Target, excisionase from Betaproteobacteria (possibly a single domain): MNKPKISLQTWLAQNYVASEAPHINTARRWCHDGLIYPLPEKHGREYYLTPDARYVGKNGPTLLERMNNGQASQHS

Starting antibody Fv: VH: QVQLQQPGAELVKPGASVKMSCKASGYIFTDHFITWVKQRPGQGLEWIGDIDPNIGDINYNEKFKSKATLTVDTSSSTAYMQLRSLTSEDSAVYYCARLKYGDDTPGFIIDYWGQGTSVTVSS VL: DIVLTQSPVSLAVSLGQRATISCRASESLYKEGYNYLYWYQQKPGQAPKLLIYRADNLESGIPARFSGSGSRTDFTLTIHPVEADDVATYYCQQSSVESFTFGGGTKLEIK

Predicted starting complex, target first:
């Protein structure tokens, strides 16, 4: 079963303490540049992420992260 | 202090194209979208589309996809809209506006408007 | 597209009295705790100006005599007390879905 997705704004609120959260424009660039795993979906103007998505940077997800997130989605 | 400067008027011939500018000041241009709205005389407002200067994404009203092309030049903080194949139905005032995105509240808000460019299509 | 129907099309209100403008949406504008309905004022020859965002939030710099209310499909802009400076056309707008739409407008005059 695919994990439900939440908006980028909701994802930031759930995954960062308010005083430590990146600016929304920075997070939007992360989504656009493929720096978030699993990859966000863009619906219209807004990015949607699984609640457990995380910043992985340019080096990408670890092997364990790919196994945990990709395998359930790919079987449908 | 947020300002969106638009040329006041454009007179164009049927079948031609026009490209109008929207120069932003008073905020960081890449922080917010630029949205475009059409208003024909004595009529209401129609949303055309918007562009995110930060990442280049464009979102069109399907009605305008074949009519309008949105671009930005981030080095000059300027958004552009080109209208092609002009007809009398395209005679209107065209507003650019700031589409505020995601500060501390959800959703997109059109909070500052340019004064509009009046396009007149005449033979 | 979500159709926004404003009523009345025009109204005349005495100075100091209450003006009430209605906006009805063809679908609910409520999503996850918020109503995505906005109100704008447009004076003759001018660009629209934002008054109210997300149904009932007053934009910074707008006088407190403007207020918004309503939920889901039925929304109201209230102006009390009406002043001469309020002569304008008022539009509602929704951003509940990707394709933004506007109401047809309501013209306010002083009688």
């Amino acid at each position: 079963m695919n994990k439900p997705k939440i908006s980028l704004q909701t994802w930031l609120a759930q995954n960062y303490v308010a005083s430590e959260a990146p600016h929304i424009n920075t997070a939007r660039r992360w989504c656009h540049d493929g720096l978030i795993y699993p990859l966000p979906e863009k619906h219209g103007r807004e990015y949607y992420l699984t609640p457990d998505a995380r910043y992985v940077g340019k080096n990408g997800p670890t092997l364990l992260e790919r196994m945990n997130n990709g395998q359930a989605s790919q079987h449908s | 202090q947020v300002q969106l400067q638009q040329p006041g008027a454009e007179l164009v011939k049927p079948g031609a194209s026009v490209k109008m500018s929207c120069k932003a000041s008073g905020y960081i241009f890449t922080d917010h979208f630029i949205t475009w709205v059409k208003q024909r005389p004595g009529q209401g407002l129609e949303w055309i589309g918007d562009i995110d200067p930060n990442i280049g994404d464009i979102n069109y009203n399907e009605k305008f996809k074949s009519k309008a092309t949105l671009t930005v030049d981030t080095s000059s903080s300027t958004a552009y809209m080109q209208l092609r194949s002009l007809t009398s139905e395209d005679s209107a005032v065209y507003y650019c506006a700031r589409l505020k995105y995601g500060d501390d509240t959800p959703g997109f808000i059109i909070d500052y408007w340019g004064q509009g460019t009046s396009v007149t299509v005449s033979s | 597209d979500i159709v926004l129907t404003q009523s009345p099309v025009s109204l005349a209100v005495s100075l100091g009295q209450r003006a009430t403008i209605s906006c009805r949406a063809s679908e609910s504008l409520y999503k996850e705790g918020y109503n995505y309905l906005y109100w704008y004022q447009q004076k003759p020859g001018q660009a629209p100006k934002l008054l109210i965002y997300r149904a009932d939030n007053l934009e910074s710099g707008i006088p407190a005599r403007f207020s918004g209310s309503g939920s889901r499909t039925d929304f109201t802009l209230t102006i009390h007390p009406v002043e001469a400076d309020d002569v304008a056309t008022y539009y509602c707008q929704q951003s509940s879905v990707e394709s933004f739409t506007f109401g047809g407008g309501t013209k306010l005059e002083i009688k």

Residues are numbered sequentially along each chain, and those without a heavy-chain or light-chain label belong to the target. All structures and binding outcomes here are computed rather than measured.

The site includes a helical face carrying I24, N25, R28, R29 and H32, and two strands joined by a loop bearing R45. Initially, heavy-chain D52 and D57 form salt bridges with R28, the latter also with K42. R45 pairs with heavy-chain D50 amid aromatic side chains from both antibody chains, while CDR-H3 reaches Q9.

## Design 1

Four heavy-chain mutations are combined: N to Q at position 54, I to L at 55, D to E at 103 and T to K at 105. The predicted interface becomes stronger.

In CDR-H2, heavy-chain Q54 keeps the hydrogen bond to the N25 backbone, adds one to R28 and shifts its packing from R29 to N25. Heavy-chain L55 still lies against R29 and H32 but exchanges Y47 for R28. The two CDR-H3 positions change little in their contacts. Elsewhere, light-chain E32 gains a hydrogen bond to S7, and heavy-chain D57 loses its bridge to R28. A better fit along the helix is plausible, though no mutation is isolated. All four carry forward in the incumbent, the best design so far.

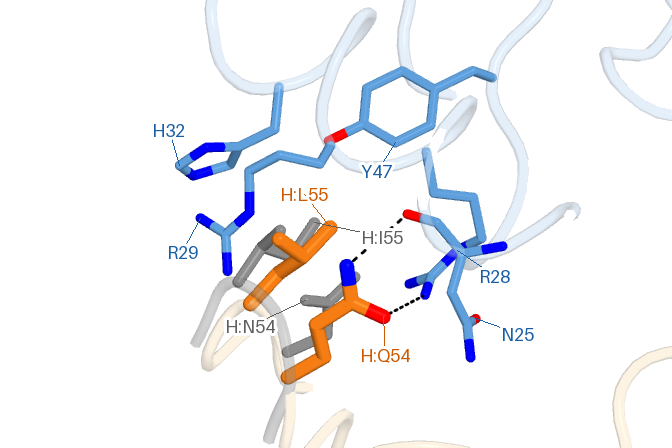
Heavy-chain I to L at 55 and N to Q at 54, with old side chains gray, new ones orange and target N25, R28, R29, H32 and Y47 blue. Each close-up shows one of several predicted models, with close polar atoms joined by dashes; some don't hold up in repeat predictions, and the text doesn't count them.

## Design 2

Against the incumbent, light-chain E to T at position 98 is predicted to lose heavily on binding. This CDR-L3 glutamate rests against G44 and hydrogen-bonds to R45 through its backbone. With threonine, no reliable complex emerges. The shorter, branched side chain may fail to support that packing or the loop's shape.

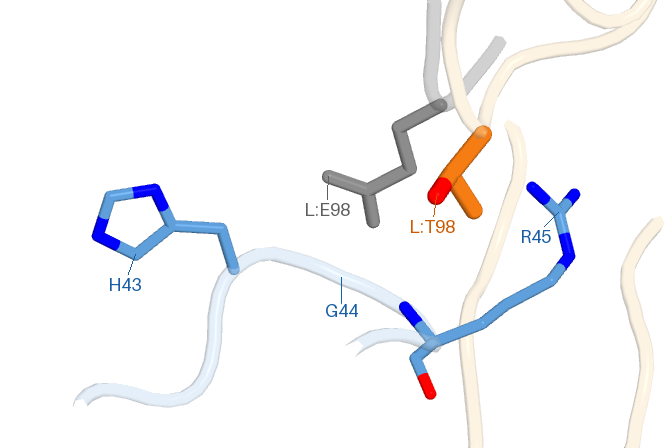
Light-chain E to T at 98, overlaid on the earlier pose beside target H43, G44 and R45.

## Design 3

Once heavy-chain D to N at position 31, G to Q at 102 and P to R at 106 are made, the modelled interaction is undermined. Heavy-chain N31 still bonds to N25, through its backbone. In CDR-H3, however, position 102 loses its backbone hydrogen bond to Q9, and 106 loses its glancing contact with S7 and Q9. The bridge from heavy-chain D52 to R28 also disappears. The loss cannot be assigned to one mutation.

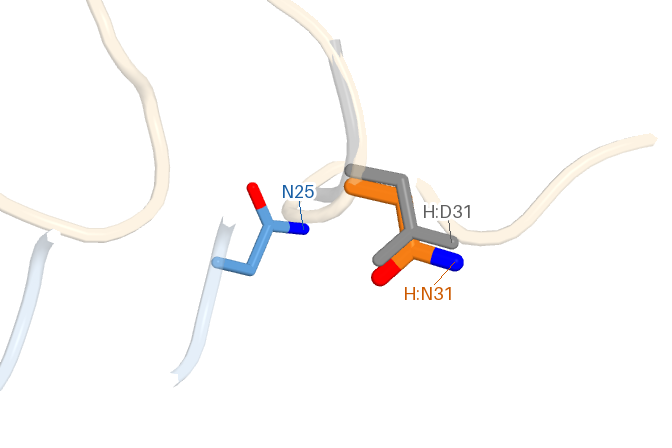
Heavy-chain D to N at 31, beside target N25.

## Design 4

Modelling suggests that heavy-chain Y to E at position 101 hinders recognition of the target. The CDR-H3 tyrosine lies against Q9, I24, R28 and E46, and hydrogen-bonds to E46. Glutamate keeps I24 and forms a salt bridge with R28, but gives up Q9 and E46. Placing a negative charge near E46 may cost more than the new bridge returns.

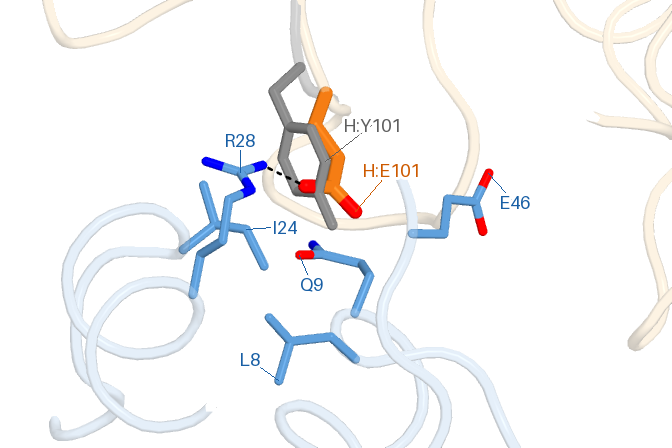
Heavy-chain Y to E at 101, among target Q9, I24, R28 and E46.

## Design 5

With heavy-chain L to R at position 55, Y to W at 101 and G to R at 107, the computed interface is far worse than the incumbent's. The original residues supply helix packing and, at heavy-chain G107, a backbone hydrogen bond to Q9. The variant cannot be placed with confidence. Repulsion from R28 and R29 and crowding in CDR-H3 are both possible causes.

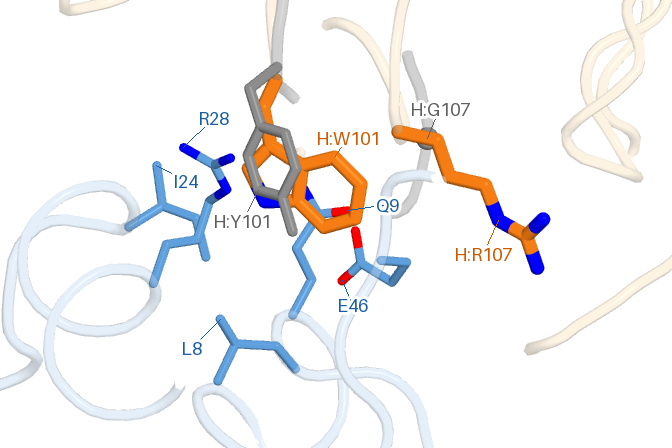
Heavy-chain Y to W at 101 and G to R at 107, overlaid on the earlier pose near target Q9, I24, R28 and E46.

## Design 6

Under heavy-chain T to V at position 30 and L to V at 55, plus light-chain E to G at 98, the predicted interface becomes much weaker. No dependable binding mode remains. Heavy-chain T30 only grazes N25, so the likelier causes are the shortened side chains facing the helix and G44.

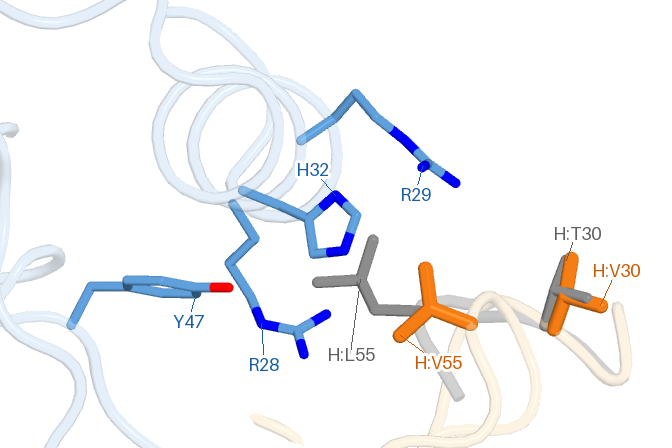
Heavy-chain L to V at 55 and T to V at 30, overlaid on the earlier pose with target R28, R29, H32 and Y47.

## Design 7

Against the incumbent, light-chain V to P at position 97 is expected to win on binding. Valine only brushes R45, whereas proline nestles against H43, E46 and Y48 and makes a backbone-to-backbone hydrogen bond with R45. Light-chain S96 adds a backbone bond to R45 too. The rigid ring may hold CDR-L3 in a shape that matches this target loop, outweighing the lost hydrogen bond between heavy-chain Y101 and E46. The mutation is kept.

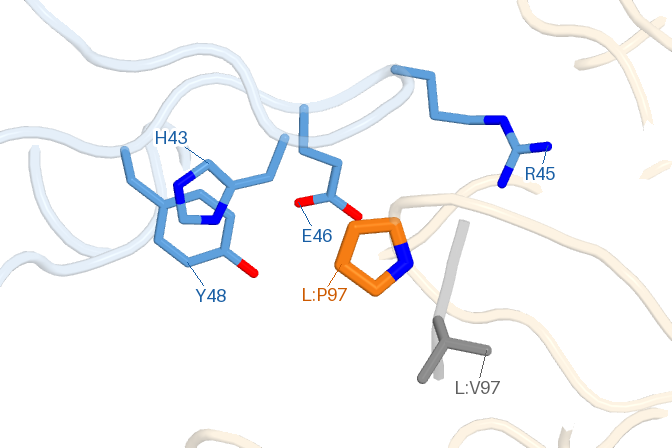
Light-chain V to P at 97, with the earlier binder overlaid on the new pose beside target H43, R45, E46 and Y48.

## Design 8

Once light-chain E to M at position 32, P to D at 97, S to W at 99 and F to R at 100 are made, the predicted interaction is severely undermined. In the incumbent, light-chain E32 hydrogen-bonds to S7 and T10, and light-chain F100 lies against R45. The variant has no credible pose. Methionine cannot replace the carboxylate, the proline ring is gone, and arginine may repel R45.

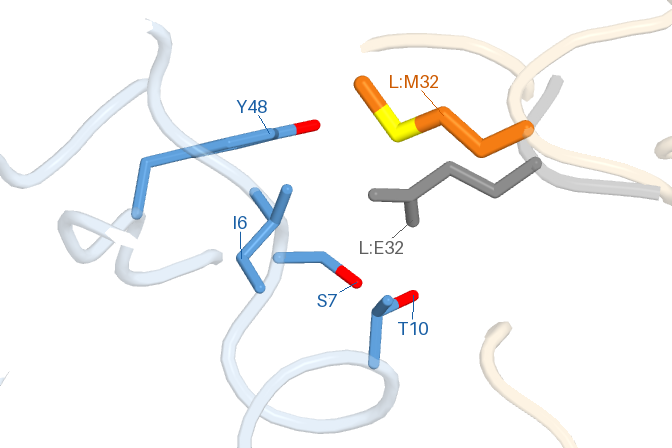
Light-chain E to M at 32, overlaid on the earlier pose near target I6, S7, T10 and Y48.

## Design 9

Modelling suggests that heavy-chain D to L at position 31 leaves recognition about the same. The CDR-H1 backbone bond to N25 gives way to faint contact with H23 and N25, while heavy-chain Q54 gains a hydrogen bond to N25, perhaps compensating. The mutation is not kept.

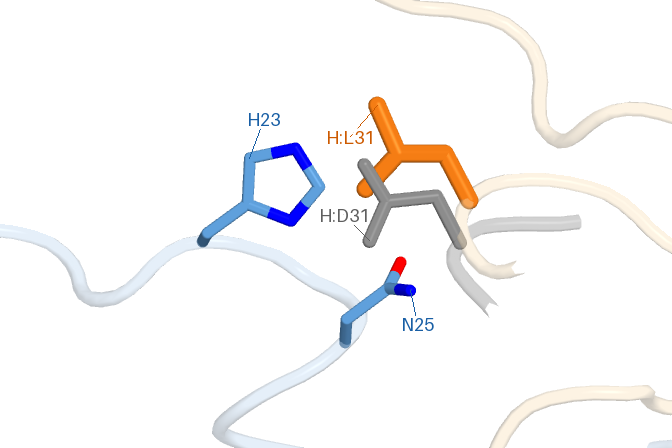
Heavy-chain D to L at 31, beside target H23 and N25.

## Design 10

With heavy-chain L to I at position 55 and E to D at 103, plus light-chain E to D at both 32 and 98, the computed interface is worse than the incumbent's. Heavy-chain I55 retains H32 but loses R28 and R29. Heavy-chain D103 loses a hydrogen bond to H23, light-chain D32 lets go of S7 and T10, and light-chain D98 merely skims the G44 loop. Charge is unchanged throughout, which suggests that reach and shape matter.

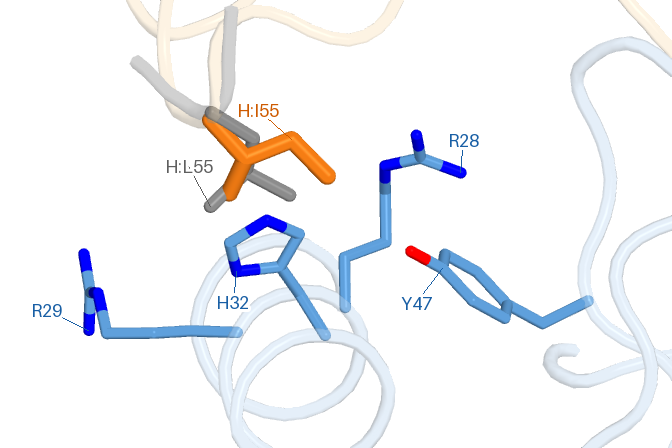
Heavy-chain L to I at 55, near target R28, R29, H32 and Y47.

## Design 11

Under heavy-chain Y to Q at position 101, the predicted interface becomes neither stronger nor weaker. In this incumbent the tyrosine contacts Q9 and I24, and glutamine preserves the I24 packing. A neutral side chain reaching I24 appears sufficient. The incumbent stays.

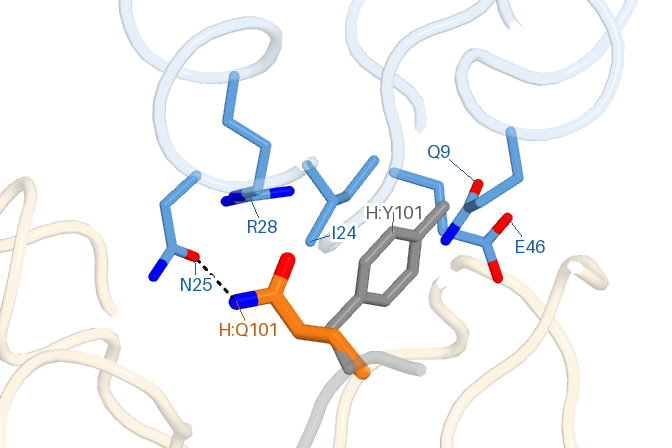
Heavy-chain Y to Q at 101, among target Q9, I24, N25, R28 and E46.

## Design 12

Against the incumbent, heavy-chain D to E at position 57, P to T at 106 and F to Y at 108 together tie on predicted binding. The longer heavy-chain E57 bridges R28 as well as K42 and reaches H32 and Y47. Meanwhile, CDR-H3 loosens its hold on Q9, and its position 108 loses E46. These changes may cancel, and none is kept.

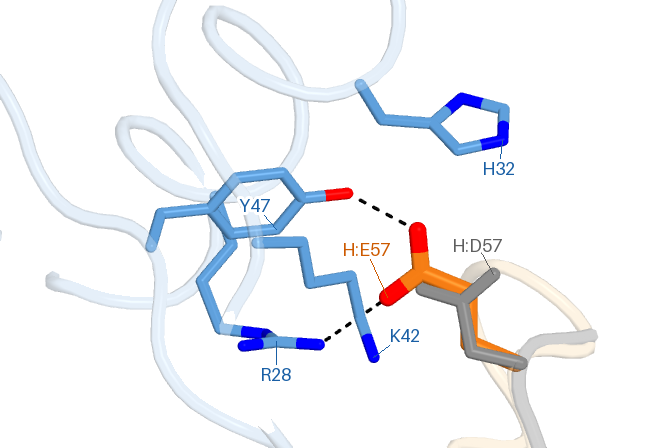
Heavy-chain D to E at 57, near target R28, H32, K42 and Y47.

## Design 13

Once heavy-chain D to S at position 50, L to M at 99 and G to E at 102 are made, the modelled interaction is greatly weakened. No trustworthy complex is found. In the incumbent, heavy-chain D50 pairs with R45, heavy-chain L99 grazes it, and the backbone of heavy-chain G102 bonds to Q9. Removing the countercharge for R45 is a plausible cause, though it is not tested alone.

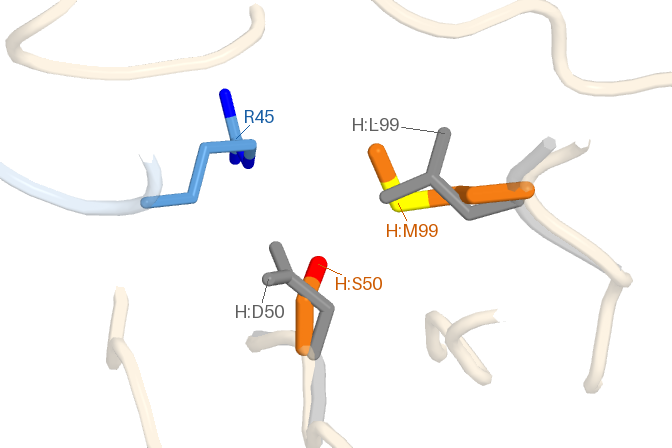
Heavy-chain D to S at 50 and L to M at 99, overlaid on the earlier pose beside target R45.

## Design 14

Modelling suggests that heavy-chain D to T at position 31, with light-chain E to H at 32 and P to H at 97, greatly hinders recognition. Heavy-chain T31 keeps the backbone bond to N25. Light-chain H32 loses S7 and T10, and light-chain H97 retains only a marginal contact with R45 in place of proline's packing and backbone bond. The contacts thus point toward the light-chain mutations.

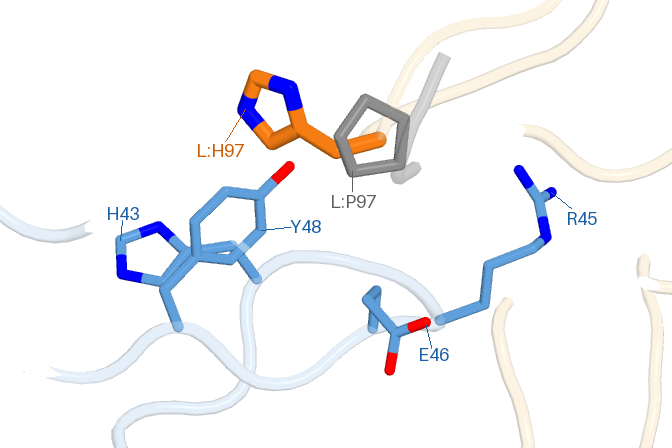
Light-chain P to H at 97, near target H43, R45, E46 and Y48.

## Design 15

With heavy-chain Y to Q at position 101 and G to F at 102, plus light-chain Y to I at 30, the computed interface is better than the incumbent's. Heavy-chain Q101 keeps I24, heavy-chain F102 keeps the backbone bond to Q9, and light-chain position 30 has no stable contact before or after. These contacts do not explain the gain. CDR-H3 may settle differently, since heavy-chain P106 shifts from Q9 to S7 and heavy-chain G107 from Q9 to E46. All three mutations carry forward.

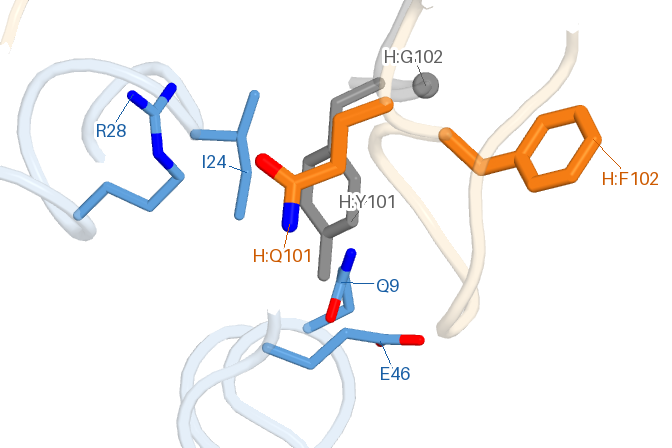
Heavy-chain Y to Q at 101 and G to F at 102, among target Q9, I24, R28 and E46.

## Design 16

Under heavy-chain F to K at position 33, the predicted interface becomes weaker. The CDR-H1 phenylalanine lies against R28, whereas lysine only brushes R45. A flat ring probably suits this arginine-rich surface better than another positive charge.

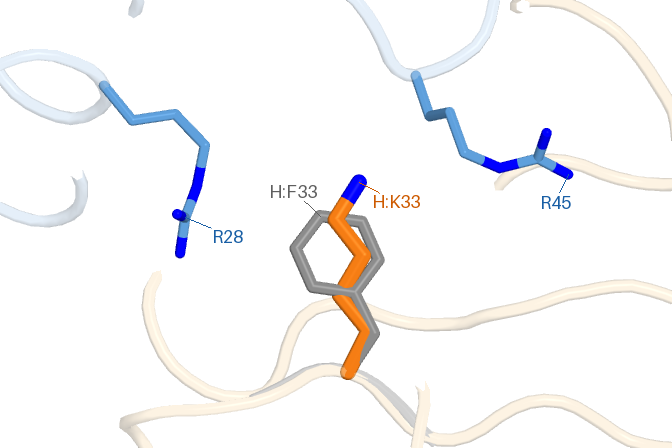
Heavy-chain F to K at 33, near target R28 and R45.

## Final design

The best overall is design 15: VH: QVQLQQPGAELVKPGASVKMSCKASGYIFTDHFITWVKQRPGQGLEWIGDIDPQLGDINYNEKFKSKATLTVDTSSSTAYMQLRSLTSEDSAVYYCARLKQFEDKPGFIIDYWGQGTSVTVSS VL: DIVLTQSPVSLAVSLGQRATISCRASESLIKEGYNYLYWYQQKPGQAPKLLIYRADNLESGIPARFSGSGSRTDFTLTIHPVEADDVATYYCQQSSPESFTFGGGTKLEIK

It carries the mutations of designs 1, 7 and 15. Its predicted binding is far better than that of the starting antibody, with moderate confidence in the modelled interface.

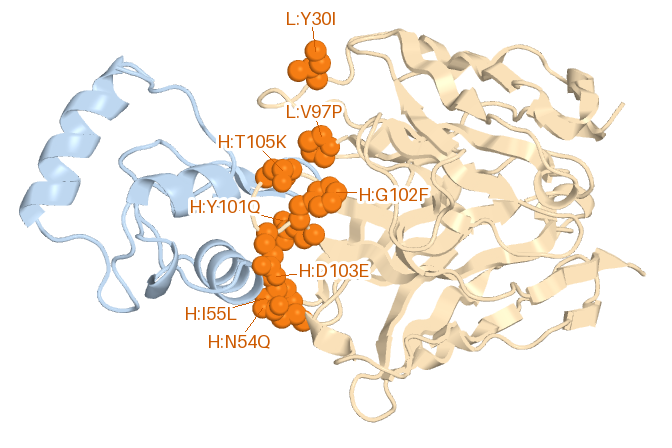
The final complex, with the target pale blue, the binder pale orange and side chains that differ from the start as orange spheres.

The predictions favor acids facing the target's basic residues: heavy-chain D50 for R45, heavy-chain D52 for R28 and heavy-chain D57 for K42. Aromatic rings accompany them, with heavy-chain F33 on R28, and heavy-chain F108 and light-chain F100 on R45. They also favor light-chain P97 and E98 against the R45 loop. Combined mutations support heavy-chain Q54 and L55 along the helix and a full-length glutamate at light-chain 32 for S7 and T10.

CDR-H3 holds Q9 through its backbone, and some variation is tolerated, including tyrosine or glutamine at heavy-chain 101, much as leucine is at heavy-chain 31 in CDR-H1. The predictions disfavor positive charge facing the target's arginines, glutamate at heavy-chain 101 and shortening of the contacting light-chain glutamates.